Researcher: The target is a lysozyme from Burkholderiaceae, possibly a single domain of it: MSGSNIWGTLIDTVVSRLVDKLADASSDALDKVLDDGTSTAPPAVQTSAPAPVTNVPAASATAAEPASPAWLELVRPLVHHFEQCLLLAYWDAPGKVWTCGWGSTGPDVGEGTAWTQDEADARCDADLIEAARHVDSAVQVPLTPHQKAALVSLVYNVGPGRATQDNRRGRDGIVRLASGQPSTLLRKLNAGDYASAADQFLVWNRAGGTVLRGLVRRRSAERSLFTNGTWDPRA

The starting minibinder is: METFRERFEVPKEDFDPQGVNKLLEIAKLAAKELDEVIIELLLVGDDGELVLKIEARRTPDGGSTVSQFLYPAGEEQ

The two are predicted to dock like this:
């Protein structure tokens, strides 16, 4: 039950069961599955799970990174907790959208998009920074780093919203409702009512008109981050 | 038509993208010799369960393709 070997055991199990299935077909099929990893990846590193690197400098972790803003360091673990990271783009059936990494979407994400872990992490940070621009633009009162982190998480997940325009249906979001009004959360916050704004996190728990249990838990964690500077991953 | 289909549980806290990449490679290779390889990972956590479906299929030219899909448990298509 130790977590360090779960994937090795799972992969070995898959291989063993595939070997059994292929043994009924032919020994040539079996040989190809067991041997392959060198002949099928001439340009690519389909076996990009790397061979052990014997000549990598041990100090790759010593490369200096620019200091991240405090709010980003606070929000990243929460977003990574609620988003699973997938390095080949997947179809998100409820959202009806191609998704990659830590929940990233956009015109650059489609079937076949593949990222390294570093690319997925960098894109998530970039998306969080963009959400922070919406927060910075809309919020007119002081925020602590943990209050900003919580708002950024909420905008990242829900979106800033937009008003209905002539030929384009609006979308409710944290900055703007389809009606053109600010959200109740934003209005309370800009009035200096931080406690009421915190409670407004809890109302953003629906998709397609249905309350989703995962959103209820996520909103509760974000409210706790906003109010207390901490959140419970078990929520 | 030869189809391999298996389902495994993975705690969400143990999720590893590199493990998924390895399964994708294995499924893609095996699909060249079987007609279809389906591996479903049931991602289990306190906030609900998701299914990550890995699906590899042989193509007419003797190669294979692989795709993956994510959906809440119980909403399979």
């Amino acid at each position: 039950m130790s977590g360090s070997n779960i994937w090795g055991t799972l992969i070995d199990t898959v291989v063993s069961r595939l070997v059994d299935k292929l043994a009924d077909a032919s020994s040539d099929a079996l040989d190809k599955v067991l041997d392959d990893g060198t002949s099928t990846a001439p340009p690519a590193v389909q076996t990009s799970a790397p061979a052990p690197v014997t000549n990598v400098p041990a100090a790759s972790a010593t490369a200096a990174e620019p200091a991240s803003p405090a709010w980003l360091e606070l929000v990243r673990p929460l977003v990574h907790h609620f988003e699973q990271c997938l390095l080949l783009a997947y179809w998100d059936a409820p959202g009806k959208v191609w998704t990659c990494g830590w929940g990233s979407t956009g015109p650059d994400v489609g079937e076949g998009t593949a990222w390294t872990q570093d690319e997925a992490d960098a894109r998530c940070d970039a998306d969080l920074i963009e959400a922070a621009r919406h927060v910075d633009s809309a919020v007119q009162v002081p925020l602590t780093p943990h209050q900003k982190a919580a708002l950024v998480s909420l905008v990242y997940n829900v979106g800033p919203g937009r008003a209905t325009q002539d030929n384009r249906r609006g979308r409710d979001g944290i900055v703007r409702l389809a009606s053109g009004q600010p959200s109740t959360l934003l209005r309370k916050l800009n009035a200096g009512d931080y406690a009421s704004a915190a409670d407004q996190f809890l109302v953003w728990n629906r998709a397609g008109g249905t309350v989703l249990r995962g959103l209820v838990r996520r909103r509760s964690a974000e409210r706790s981050l906003f109010t207390n500077g901490t959140w419970d991953p078990r929520a | 038509m030869e189809t391999f289909r298996e389902r495994f549980e993975v705690p969400k806290e143990d999720f590893d993208p590199q493990g998924v990449n390895k399964l994708l490679e294995i499924a893609k290779l095996a699909a060249k010799e079987l007609d279809e390889v389906i591996i479903e990972l049931l991602l289990v956590g306190d906030d609900g369960e998701l299914v990550l479906k890995i699906e590899a299929r042989r193509t007419p030219d003797g190669g294979s393709t692989v795709s993956q899909f994510l959906y809440p448990a119980g909403e399979e298509q």

Modeller: All structures and outcomes here are computed predictions, untested by experiment.

Researcher: Judge the binder mutant with V10T in the first strand and D46P in a loop: does predicted binding drop?

Modeller: Yes, it drops. Binder V10 rests against target W7, and D46 makes backbone hydrogen bonds to target R213 and R217. Neither replacement keeps a steady contact, and the pose shifts. Threonine may be too polar for the tryptophan, and proline restricts the loop, so either could be responsible.

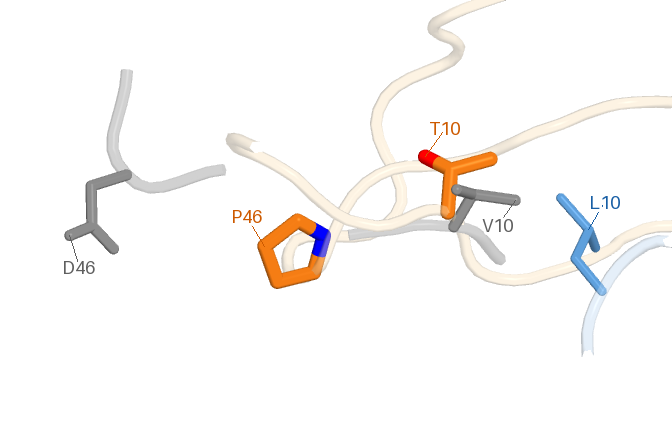
V10T and D46P near target L10, with the old binder overlaid on the new pose, old side chains gray, new ones orange and target residues blue. Throughout, dashed lines are the polar contacts of just the one model drawn; the text goes by what most predictions agree on, which may be fewer bonds.

Researcher: Does binding get worse or better with F4L in the first strand and E25D in the first helix?

Modeller: Worse, the prediction says. Leucine keeps the contacts of binder F4 with target R17 and L18 and adds K21, while position 25 has no steady contact either way. The contacts don't explain the loss, though leucine offers less flat surface and aspartate is a poorer helix former.

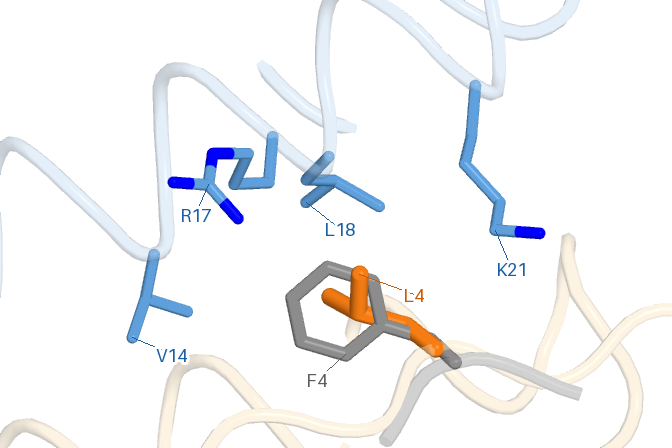
F4L beside target V14, R17, L18 and K21.

Researcher: Imagine the incumbent, still the starting design, with loop substitution D47T and fourth-strand substitution L70Y. How would its affinity compare?

Modeller: Its predicted affinity is lower. Binder L70 lies against target Y90 and pairs backbone to backbone with W91 and A93. Tyrosine gives that up to touch target L87 and L88, hydrogen bonding to the L87 backbone in a shifted pose. Binder T47 also loses contact with target R217. The broken strand pairing is a plausible cost.

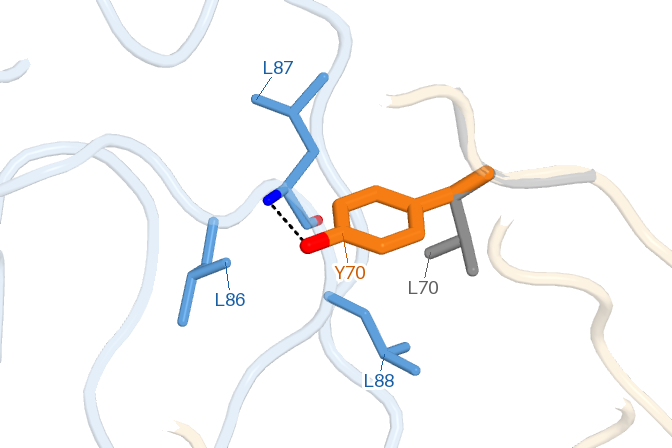
L70Y near target L86, L87 and L88, with the old binder overlaid on the new pose.

Researcher: Judge D47E with L70F: does binding drop?

Modeller: Yes, it is predicted to. Binder F70 preserves both the Y90 contact and the backbone pairing, so a ring can fit here. The longer E47 touches target G214 instead of R217, perhaps a poor trade for an acidic side chain, but the two effects can't be separated.

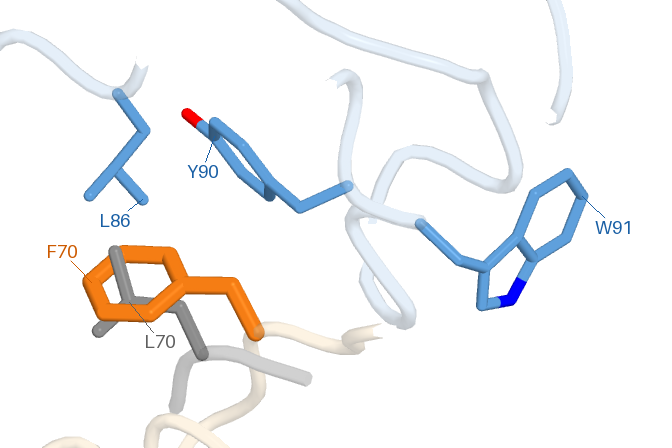
L70F beside target L86, Y90 and W91.

Researcher: Is binding worse or better with P17A and L29I, both in the first helix?

Modeller: Better, by prediction, and this becomes the incumbent. Binder position 17 trades target L87 for L86 while keeping C85. I29 meets target S26, A29 and L30, where leucine had no steady contact, and binder I26 also reaches L30. The added hydrophobic packing may help, as may the alanine's fit against the target loop.

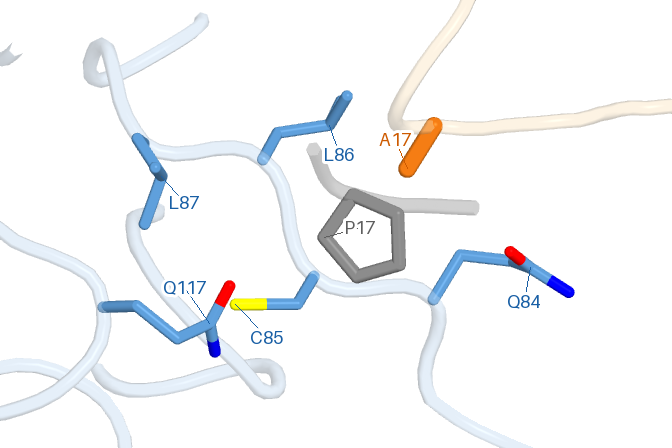
P17A among target Q84, C85, L86, L87 and Q117.

Researcher: Suppose that helix also carries Q18A and E25W. How does affinity compare?

Modeller: It is computed to be lower. Binder position 18 only grazes the target either way. W25 keeps the glutamate's contact with target V33, adds P42 and P43, and hydrogen bonds to the A41 backbone. However, binder I26 loses V33 and D46 loses its salt bridge to target R213. Those losses may outweigh the tryptophan's extra reach.

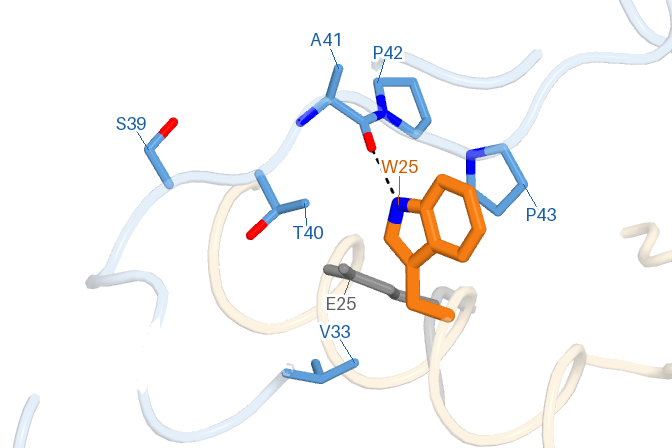
E25W near target V33, A41, P42 and P43.

Researcher: Judge F15Y, in the loop before that helix, with L70A: does binding drop?

Modeller: Yes, predicted binding falls sharply. Binder F15 sits against target Q84 and L86, whereas tyrosine merely brushes W7. A70 loses Y90 and the backbone pairing. Two anchors go together, which probably accounts for the size of the fall.

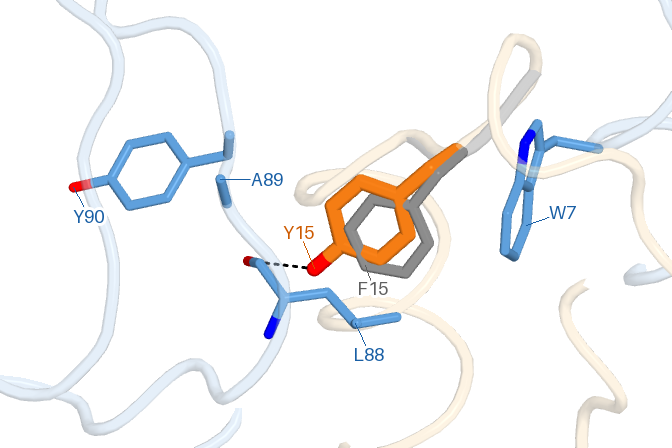
F15Y near target W7, L88, A89 and Y90, with the old binder overlaid on the new pose.

Researcher: Is binding worse or better when F15Y comes with F4I instead?

Modeller: Worse than the incumbent, in the prediction. Here binder Y15 stays by target Q84 and hydrogen bonds to the C85 backbone, so tyrosine can fit, though it again loses L86. Binder F4 spans target V14, R17, L18 and K21, while isoleucine reaches only the last two, suggesting that the ring covers this helix better.

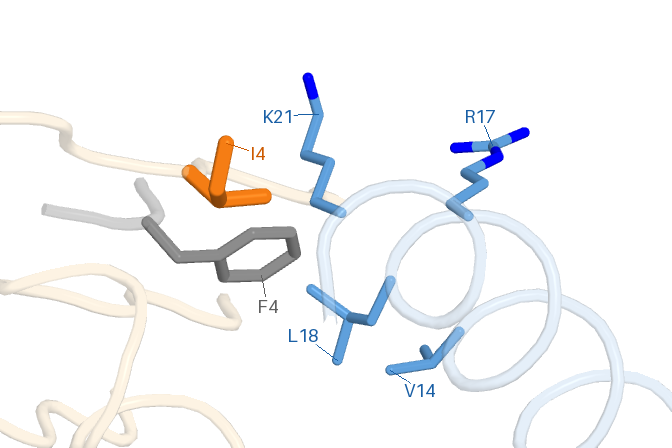
F4I beside target V14, R17, L18 and K21.

Researcher: Picture the incumbent with E6K in the first strand and V20T in the first helix. How does affinity compare?

Modeller: Predicted affinity is lower. Binder E6 forms a salt bridge with target R17, and lysine puts a like charge there instead. Binder V20 nestles against target W7 and L86, which the similarly shaped but polar threonine hardly reaches. Charge repulsion and poorer hydrophobic packing could both contribute.

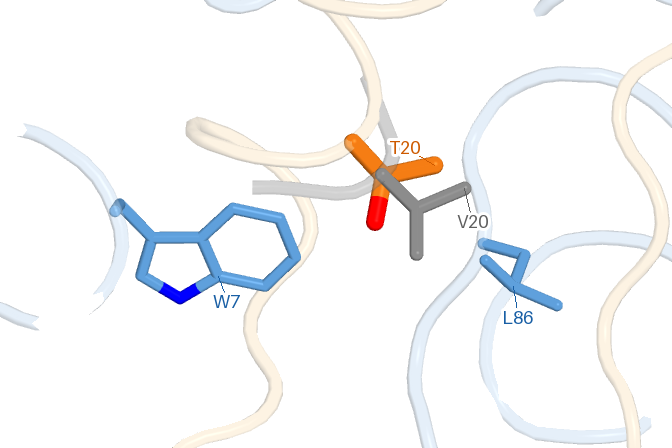
V20T beside target W7 and L86.

Researcher: Judge G19P in the first helix with Y71V in the fourth strand: does binding drop?

Modeller: No, predicted binding climbs, and both substitutions carry forward. Binder G19 scarcely meets the target, whereas proline presses against W7 and may stiffen the start of the helix. Binder V71 contacts target A93, which tyrosine only skims. Either could supply the gain.

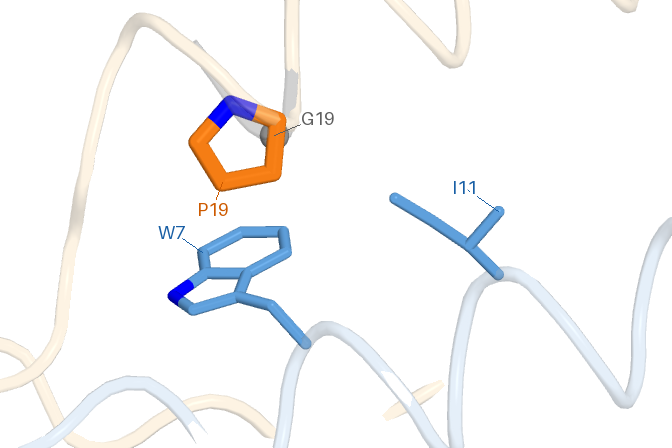
G19P beside target W7 and I11.

Researcher: Does binding get worse or better with F15W in the loop and K22A in the helix?

Modeller: Much worse, as modelled. Binder W15 keeps target Q84 and L86, adding W7 and a hydrogen bond to the C85 backbone, but the pose shifts and binder A17 loses its hydrogen bond to Q84. A22 gives up most of the lysine's packing against target I11 and V33. The bigger ring may displace the binder, and the lysine's hydrocarbon stem may be missed.

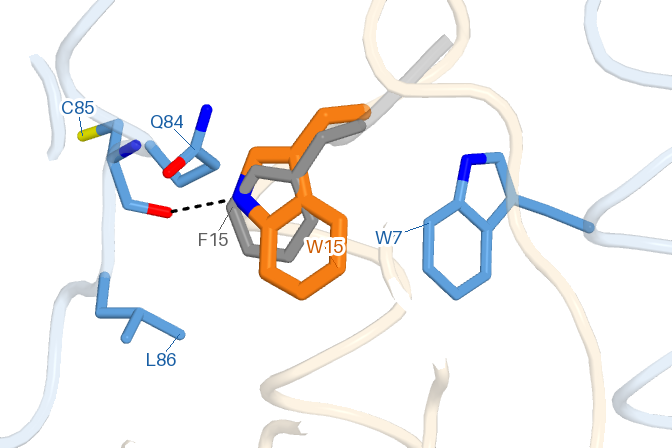
F15W among target W7, Q84, C85 and L86, with the old binder overlaid on the new pose.

Researcher: Imagine the incumbent with the strand substitutions F4P and L70A. How would affinity compare?

Modeller: Predicted affinity is far lower. Binder P4 loses the phenylalanine's hold on target R17, L18 and K21, and proline suits strands poorly. This time A70 keeps Y90 and the backbone pairing. The contacts point toward position 4, though both mutants containing L70A fare very badly.

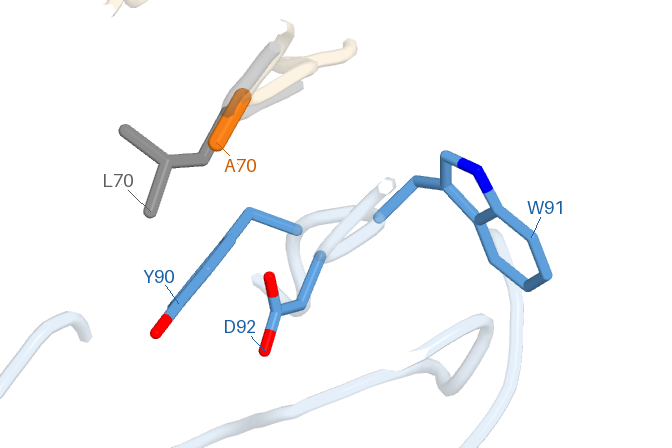
L70A beside target Y90, W91 and D92.

Researcher: Judge P19E and E33T, both in the first helix: does binding drop?

Modeller: No, predicted binding holds about steady, and the incumbent stays. Binder E19 still touches target W7 and adds I11, so proline isn't the only way to reach W7. T33 keeps target L22 but loses the glutamate's hydrogen bonds to A23 and S26. Either both changes matter little or they offset each other.

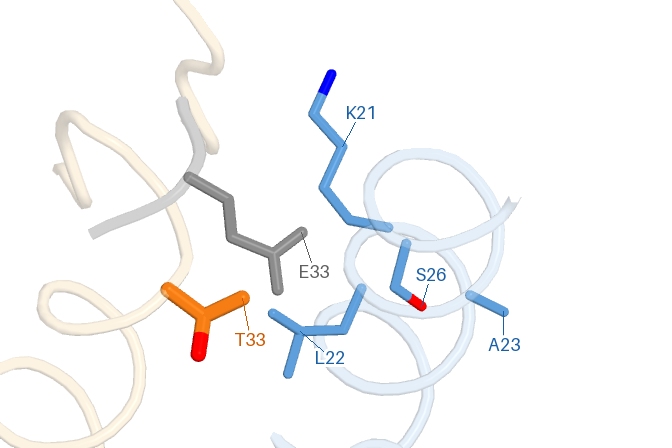
E33T near target K21, L22, A23 and S26.

Researcher: Is binding worse or better with D46L in the loop and S67Q in the fourth strand?

Modeller: Worse, according to the prediction. Binder Q67 keeps the serine's hydrogen bond to target E111. L46 still touches target R213 but cannot form the aspartate's salt bridge, and binder K22 loses target I11 and V33. The missing charge pair is a plausible cause.

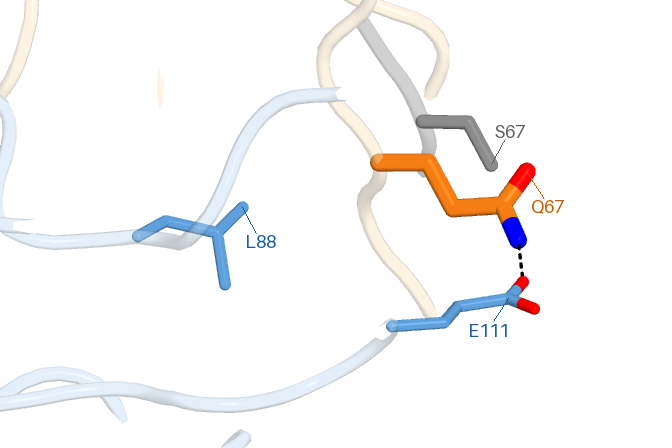
S67Q near target L88 and E111.

Researcher: Suppose the incumbent takes L24A in the first helix and V71Y in the fourth strand. How does affinity compare?

Modeller: Predicted affinity is higher, making this the incumbent. Binder A24 largely lets go of target L88, and the restored Y71 only skims A93 and P94, while binder S67 packs closer to target E111. The contacts don't readily explain the gain, but valine at 71 is evidently dispensable in this setting.

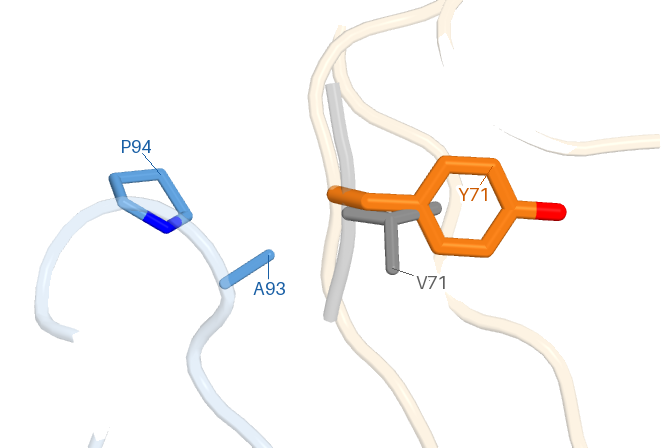
V71Y beside target A93 and P94.

Researcher: Which design is best overall?

Modeller: That last mutant, which differs from the start by P17A, G19P, L24A and L29I. It is predicted to bind far better, with a confidently modelled interface. Its sequence is: METFRERFEVPKEDFDAQPVNKLAEIAKIAAKELDEVIIELLLVGDDGELVLKIEARRTPDGGSTVSQFLYPAGEEQ

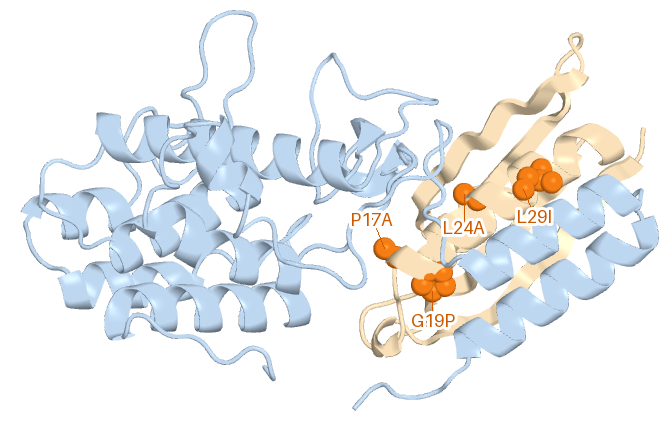
The final complex, with the target pale blue, the binder pale orange and side chains that differ from the start as orange spheres.

Researcher: What does this target want from a binder?

Modeller: The predictions favor hydrophobic cover for the target's helices: binder F4 across V14, R17, L18 and K21, V10, P19 and V20 around W7, K22 along I11, and I29 against L30. At the target's Q84 to L87 loop, they favor binder F15 and a small A17. Binder Q68 and L70 pair with the target backbone at W91 and A93, while acidic E6 and D46 meet target R17 and R213.

They disfavor mutants that replace either phenylalanine or L70, put threonine against target W7, or remove those acids. Because substitutions come in pairs, each preference is an inference. Extra contacts from a bulky tryptophan bring no predicted benefit here when established ones are lost.